Client: My target is a repressor protein: MCYDYSKLAGRIVEKFGTQYNFAIAMGLSERTISLKMNGKVSWKDTEITKACKLLDLETNFIHLYFFKEKVHVCEQR

My starting antibody Fv is: VH: EVQLVESGGGLVQPGGSLRLSCAASGFTVNDYTIHWVRQSPGKGLEWVARIWPQYGTIRYADSVKGRFTISADTSKNTAYLQMNSLRAEDTAIYYCSREEIRLDFPLDYWGQGTLVTVSS VL: DIQMTQSPILLSASVGDRVTITCRASQDILIFLAWYQQRTNGSPRLLIYSGSKLASGVPSRFSGSRSGTDFTLTISSLQPEDIADYYCQQTDSHYYTFGAGTKVEIK

Computed backbone of the complex, before any changes:
Amino acid sequence: MCYDYSKLAGRIVEKFGTQYNFAIAMGLSERTISLKMNGKVSWKDTEITKACKLLDLETNFIHLYFFKEKVHVCEQR
Amino acid sequence: EVQLVESGGGLVQPGGSLRLSCAASGFTVNDYTIHWVRQSPGKGLEWVARIWPQYGTIRYADSVKGRFTISADTSKNTAYLQMNSLRAEDTAIYYCSREEIRLDFPLDYWGQGTLVTVSS
Amino acid sequence: DIQMTQSPILLSASVGDRVTITCRASQDILIFLAWYQQRTNGSPRLLIYSGSKLASGVPSRFSGSRSGTDFTLTISSLQPEDIADYYCQQTDSHYYTFGAGTKVEIK
């Protein structure tokens, strides 16, 4: 399943300024965050909870940030 | 040494207001999520509100939303709880505590509490 | 709202006994549960976080465990200084909720 993280990326910039700052707050490397944002590494359930706390996201809207499906993007090139 | 000291409690009539203070030492309030938690004989421990001053994020329990306002003054290393339209069920000991979300530490240090009594 | 159902409400045991307190969450909260101790006239003290991790300075006779939405605080050998109220708290959502508490006393 391919996910669209554009809304998540916007929220990260809004709250932390950079993906690097968000990675530090998550206790993850910037490379790991980049891989997750590009769909190469999945988000763990505990990571999603922590991210929601850091980004001040309502639990009822998690799907908009982490589980929004892309259209026609899951194919490898 | 990490310390949190609550103040500003007292006796107030229903519909009245109080402002609680949470003075912190041994850490920088801006770097932590600061919580208010209250305790009453009938309801035990009840989470009230939180603020993360660095990011300006605030949350309230439904029971106090619209009546209470949490804030922080980072220059004084102090958090506040403005309580308006007080009701008898707001009678409790009010604690402040800190949380370090980045390290997954929940409320690891608590103050001694300040008593709020709402009675006519 | 995530409700935390804590049992028992009152627990009487002898010094040296193994004591178990349970807390059930009304929905999945992953590992995000904390346990607190509160002695008479004292403030709450963090004992266990993330379901099973021991907080700094807490004696090793305290332990926490998880099975699904059921969480357990165990005191392996009850001591006189363990007379207190014990509370669980979910830390999964933005709206933190506590259990109703368990009073532990020595009989």

Where do they meet?

Consultant: At a mostly helical site, where the target offers hydrophobic F16 and L54, basic K50 and K53, and an acidic loop carrying D56 and E58. Numbering runs sequentially along each chain. Every structure and binding outcome here is computed rather than measured. Each candidate is compared with the parent sequence, meaning the best design so far.

Client: How would a candidate with light-chain D92→Y, in CDR-L3, fare?

Consultant: Likely better, so it becomes the parent sequence. Aspartate only grazes target T49 and K53, whereas tyrosine rests against T49, plausibly burying more surface.

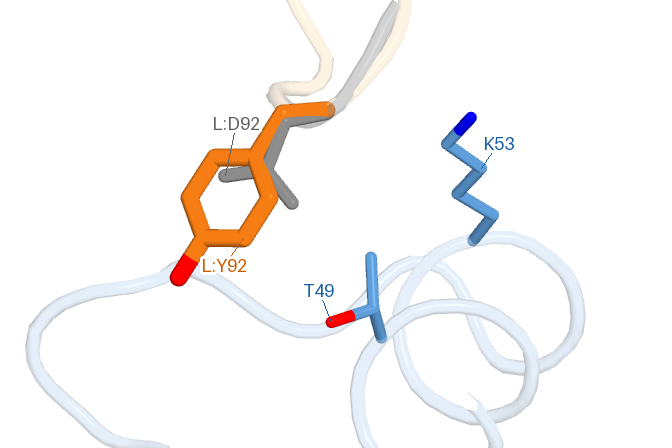
Light-chain D92→Y, with the old side chain gray, the new one orange, and target T49 and K53 blue. Dashes in these pictures mark polar contacts in a single prediction; a bond that most other predictions lack is treated as absent in the text.

Client: Would heavy-chain Y55→D in CDR-H2 / light-chain Y92→R be worth keeping?

Consultant: No, predicted binding declines sharply. Rings that lie against target F16 and T49 both become charged side chains. No reliable pose emerges, and the two effects cannot be separated.

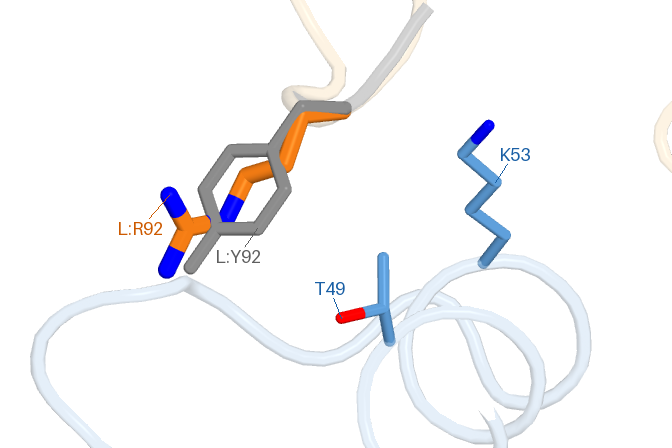
Light-chain Y92→R, overlaid on the earlier pose beside target T49 and K53.

Client: Is light-chain Y92→L expected to enhance or reduce affinity?

Consultant: It is expected to reduce it greatly, with no dependable pose. Hydrophobicity alone apparently cannot replace tyrosine against target T49.

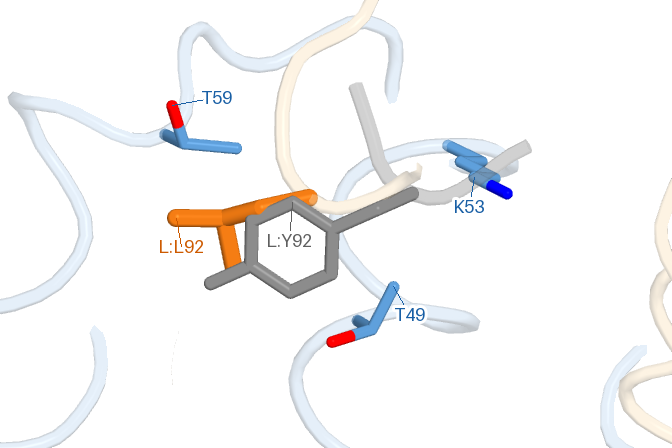
Light-chain Y92→L with target T49, K53 and T59.

Client: What does light-chain Y95→T, in CDR-L3, do to binding strength?

Consultant: Predicted strength is about the same, and the parent sequence stays. Tyrosine just brushes target E58 and threonine makes no lasting contact, so there seems little to lose.

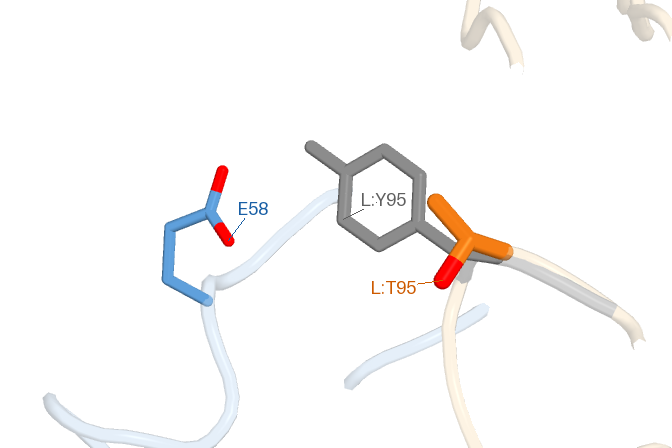
Light-chain Y95→T with target E58.

Client: Does heavy-chain R102→P in CDR-H3 / light-chain F32→S in CDR-L1 bind more tightly?

Consultant: No, modelled binding is weaker. Proline keeps the backbone hydrogen bond to target K50 but drops the contact with A25, while serine gives up phenylalanine's packing against target T46 and T49. Heavy-chain R50 and T57 also let go of target D56. New contacts, from heavy-chain W52 to target F16 and heavy-chain F105 to target K50 and K53, apparently fail to compensate.

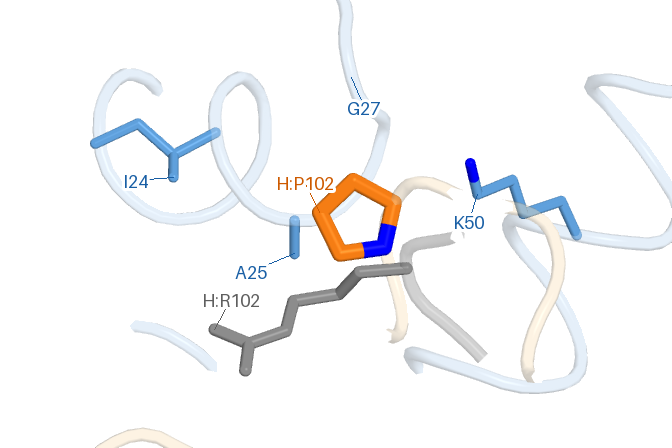
Heavy-chain R102→P with target I24, A25, G27 and K50.

Client: Were the binder to carry light-chain Y92→W, how would it fare?

Consultant: Likely far worse, and its placement is uncertain. Tryptophan may be too bulky beside target T49. Together with leucine, it suggests that tyrosine's particular shape or hydroxyl matters.

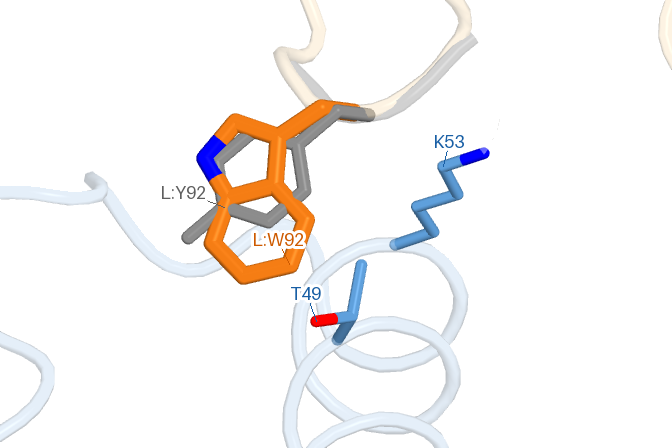
Light-chain Y92→W, overlaid on the earlier pose beside target T49 and K53.

Client: Is heavy-chain R50→S in CDR-H2 / light-chain F32→L worth adopting?

Consultant: No, computed binding falls steeply. The pair removes a salt bridge to target D56 and the ring covering target T46 and T49. Without a trustworthy pose or single mutations, neither loss can take the blame alone.

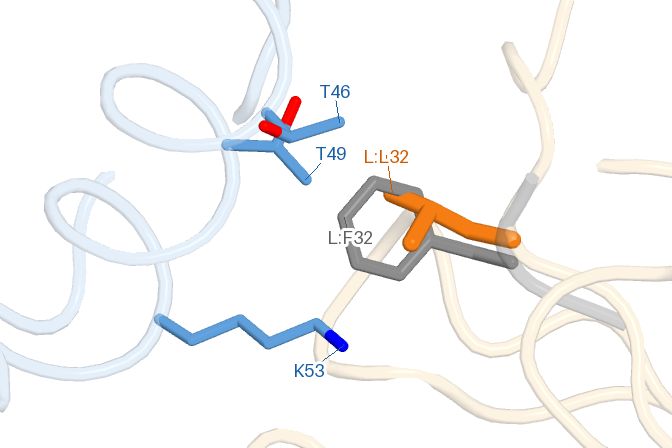
Light-chain F32→L with target T46, T49 and K53.

Client: Should heavy-chain R59→A / D104→I, in CDR-H2 and CDR-H3, raise or lower affinity?

Consultant: A large drop is expected. In the parent sequence, the arginine pairs with target D56 and E58, and the aspartate with target K50. Nonpolar replacements cannot form those salt bridges, which may be why no convincing pose appears.

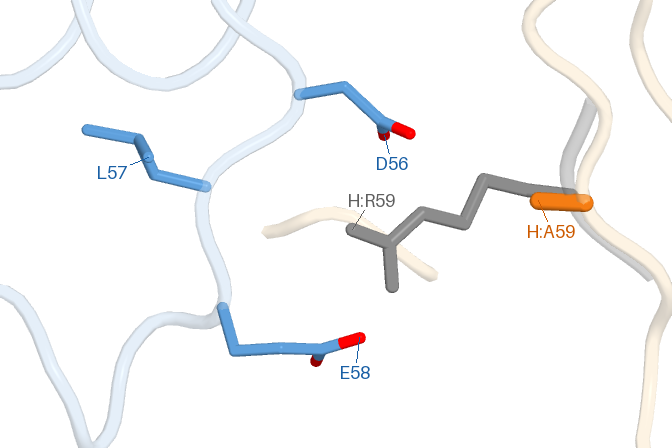
Heavy-chain R59→A, overlaid on the earlier pose beside target D56, L57 and E58.

Client: What is the impact of light-chain H94→N, in CDR-L3?

Consultant: Predicted binding strength decreases. Asparagine preserves the hydrogen bond to the backbone of target L57 but loses histidine's packing against K53 and D56. That ring seems to be worth more than the gains, a salt bridge from heavy-chain E99 to target K53 and a contact from light-chain Y95 to target E58.

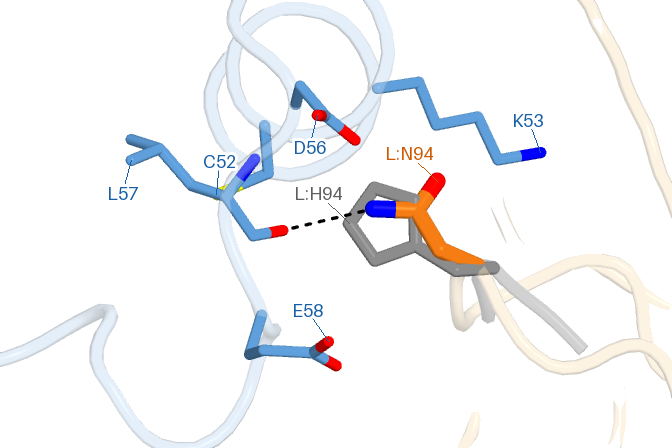
Light-chain H94→N with target C52, K53, D56, L57 and E58.

Client: Does the heavy-chain R59→Y / I101→V candidate bind more tightly?

Consultant: No, it is predicted to bind more weakly. Tyrosine offers a hydrogen bond to target D56 in place of the salt bridges to D56 and E58, and heavy-chain R50 loses its bridge too. Valine, in CDR-H3, still touches target L54, so the lost charge is the likelier cause, though it is not isolated.

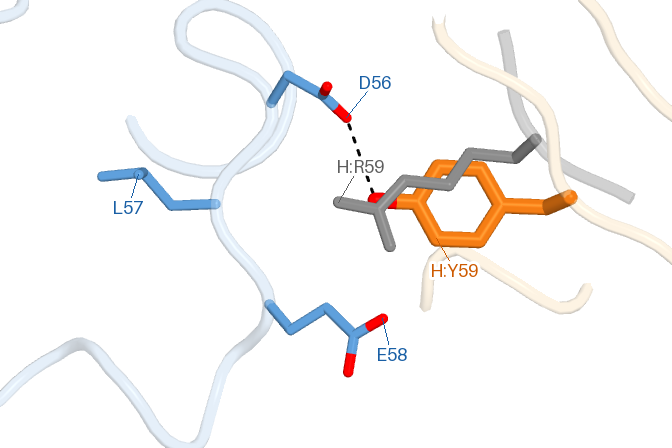
Heavy-chain R59→Y with target D56, L57 and E58.

Client: How would light-chain G51→A, in CDR-L2, compare?

Consultant: Likely on par, so it is not carried forward. Neither residue steadily touches the target. Heavy-chain E99 and light-chain Y96 pick up contacts with target K53, without evident benefit.

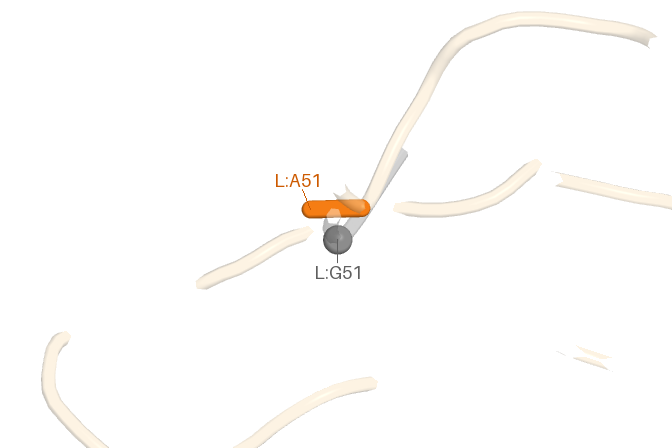
Light-chain G51→A, with no target residue near enough to draw.

Client: Would heavy-chain T57→I / R102→K be worth keeping?

Consultant: Yes, predicted binding improves, and both join the parent sequence. Isoleucine, in CDR-H2, sits against target D56 as threonine does. Lysine merely skims target K50, giving up arginine's backbone bond there and its contact with A25.

Heavy-chain I101 now makes a backbone hydrogen bond to target K50, heavy-chain F105 leans on that same lysine, and heavy-chain W52 reaches target F16. This resettling may outweigh losing the salt bridge from heavy-chain R50 to target D56, but neither mutation earns the credit alone.

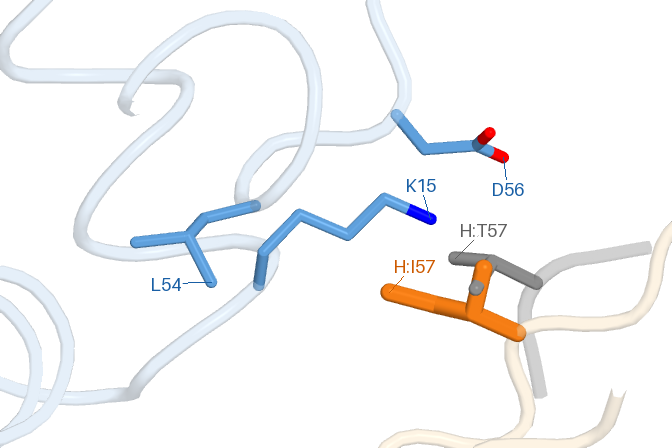
Heavy-chain T57→I with target K15, L54 and D56.

Client: Is heavy-chain W52→M, in CDR-H2, expected to enhance or reduce affinity?

Consultant: It is expected to reduce it substantially. Tryptophan spans target F16 and L54, while methionine meets K53 instead, and light-chain I31 slips off target T46. That hydrophobic patch seems to need a broad ring.

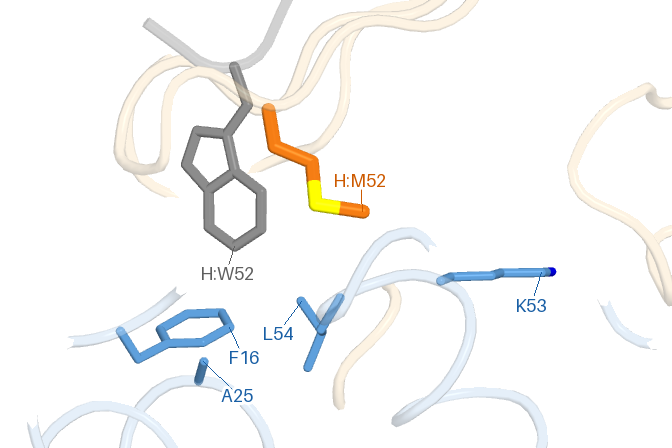
Heavy-chain W52→M with target F16, A25, K53 and L54.

Client: How does heavy-chain Y55→R affect binding strength?

Consultant: Predicted strength increases, making this the parent sequence. Arginine lies against target F16 just as tyrosine does, so the contacts alone do not explain the gain. A cation–π attraction to the ring is one possibility.

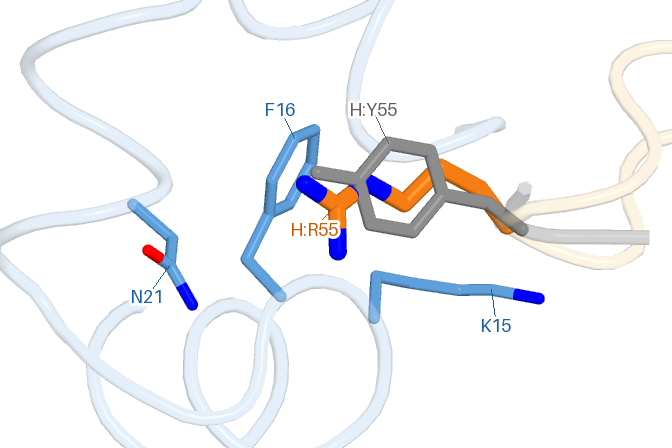
Heavy-chain Y55→R with target K15, F16 and N21.

Client: Does heavy-chain E100→N, in CDR-H3, give tighter binding?

Consultant: No, modelled binding is much weaker, although neither residue holds a target contact. Heavy-chain K102 gains contact with target A25 and takes over the backbone bond to K50 from heavy-chain I101, while heavy-chain F105 leaves target K50 and K53. The glutamate may support the loop's shape.

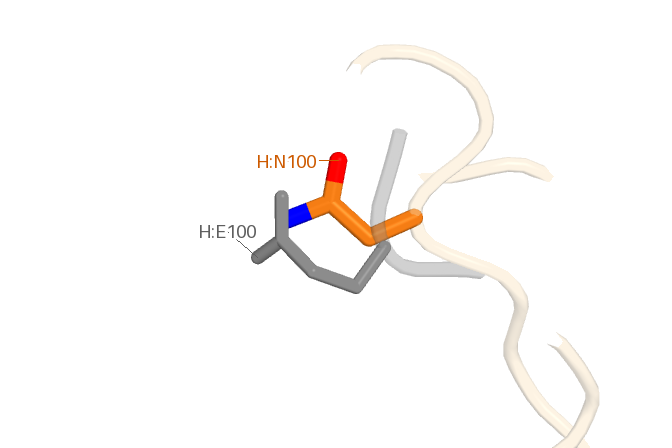
Heavy-chain E100→N, with no target residue near enough to draw.

Client: How would heavy-chain R59→E / light-chain Y95→P fare?

Consultant: Likely far worse. Neither new residue engages the target. Glutamate forfeits the salt bridges to target D56 and E58 and probably repels them, while proline loses a faint touch on E58 and may distort CDR-L3.

Heavy-chain W52 also parts from target F16, heavy-chain F105 from target L54, and light-chain S93 from target K53. A new hydrogen bond from heavy-chain R55 to the backbone of target K15 does not appear to offset this.

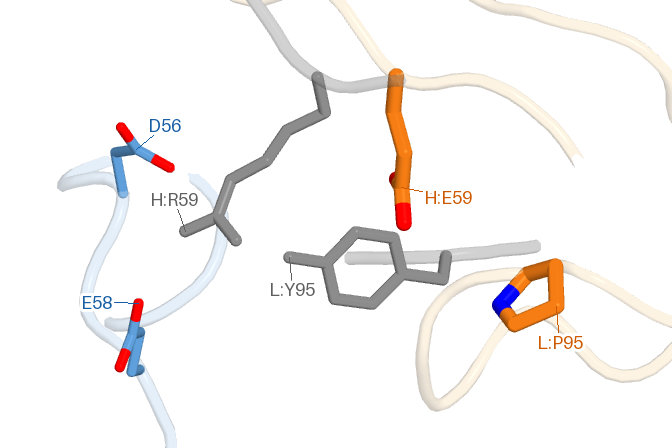
Heavy-chain R59→E / light-chain Y95→P with target D56 and E58.

Client: Which design comes out best overall?

Consultant: The one carrying light-chain D92→Y with heavy-chain Y55→R / T57→I / R102→K. It is predicted to bind far better than the start, with a confidently modelled interface.

Its sequence is: VH: EVQLVESGGGLVQPGGSLRLSCAASGFTVNDYTIHWVRQSPGKGLEWVARIWPQRGIIRYADSVKGRFTISADTSKNTAYLQMNSLRAEDTAIYYCSREEIKLDFPLDYWGQGTLVTVSS VL: DIQMTQSPILLSASVGDRVTITCRASQDILIFLAWYQQRTNGSPRLLIYSGSKLASGVPSRFSGSRSGTDFTLTISSLQPEDIADYYCQQTYSHYYTFGAGTKVEIK

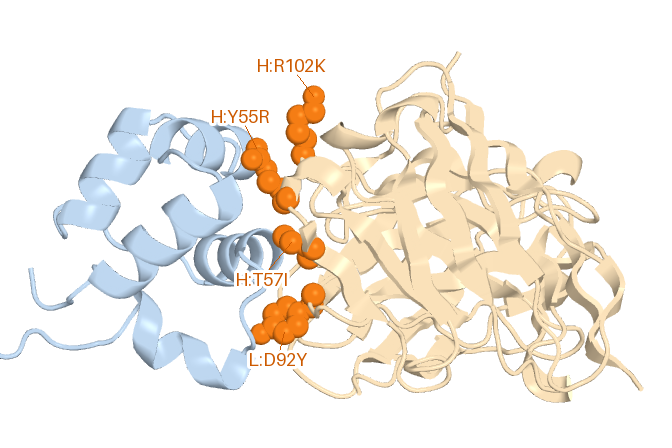
The whole final complex, with the target pale blue, the binder pale orange, and side chains that differ from the start as orange spheres.

Client: What does this target want from a binder?

Consultant: The predictions favor matched charges and well-fitted rings. For charge, they favor positive heavy-chain R59 facing target D56 and E58, and negative heavy-chain D104 facing target K50, though neither is mutated alone. The salt bridge from heavy-chain R50 appears dispensable.

Over target F16 and L54, they favor the broad ring of heavy-chain W52, helped by heavy-chain R55 on F16 and hydrophobic heavy-chain I101 and F105 on L54. Heavy-chain I57 and K102 are favored as a pair. On the light chain, they favor aromatic F32 over target T46 and T49, tyrosine at 92 against target T49, and H94 for both packing and hydrogen bonding at the acidic loop.

They argue against neutralizing or reversing heavy-chain R59, replacing those rings with merely similar side chains, and assuming that a residue without target contacts, such as heavy-chain E100, is free to change.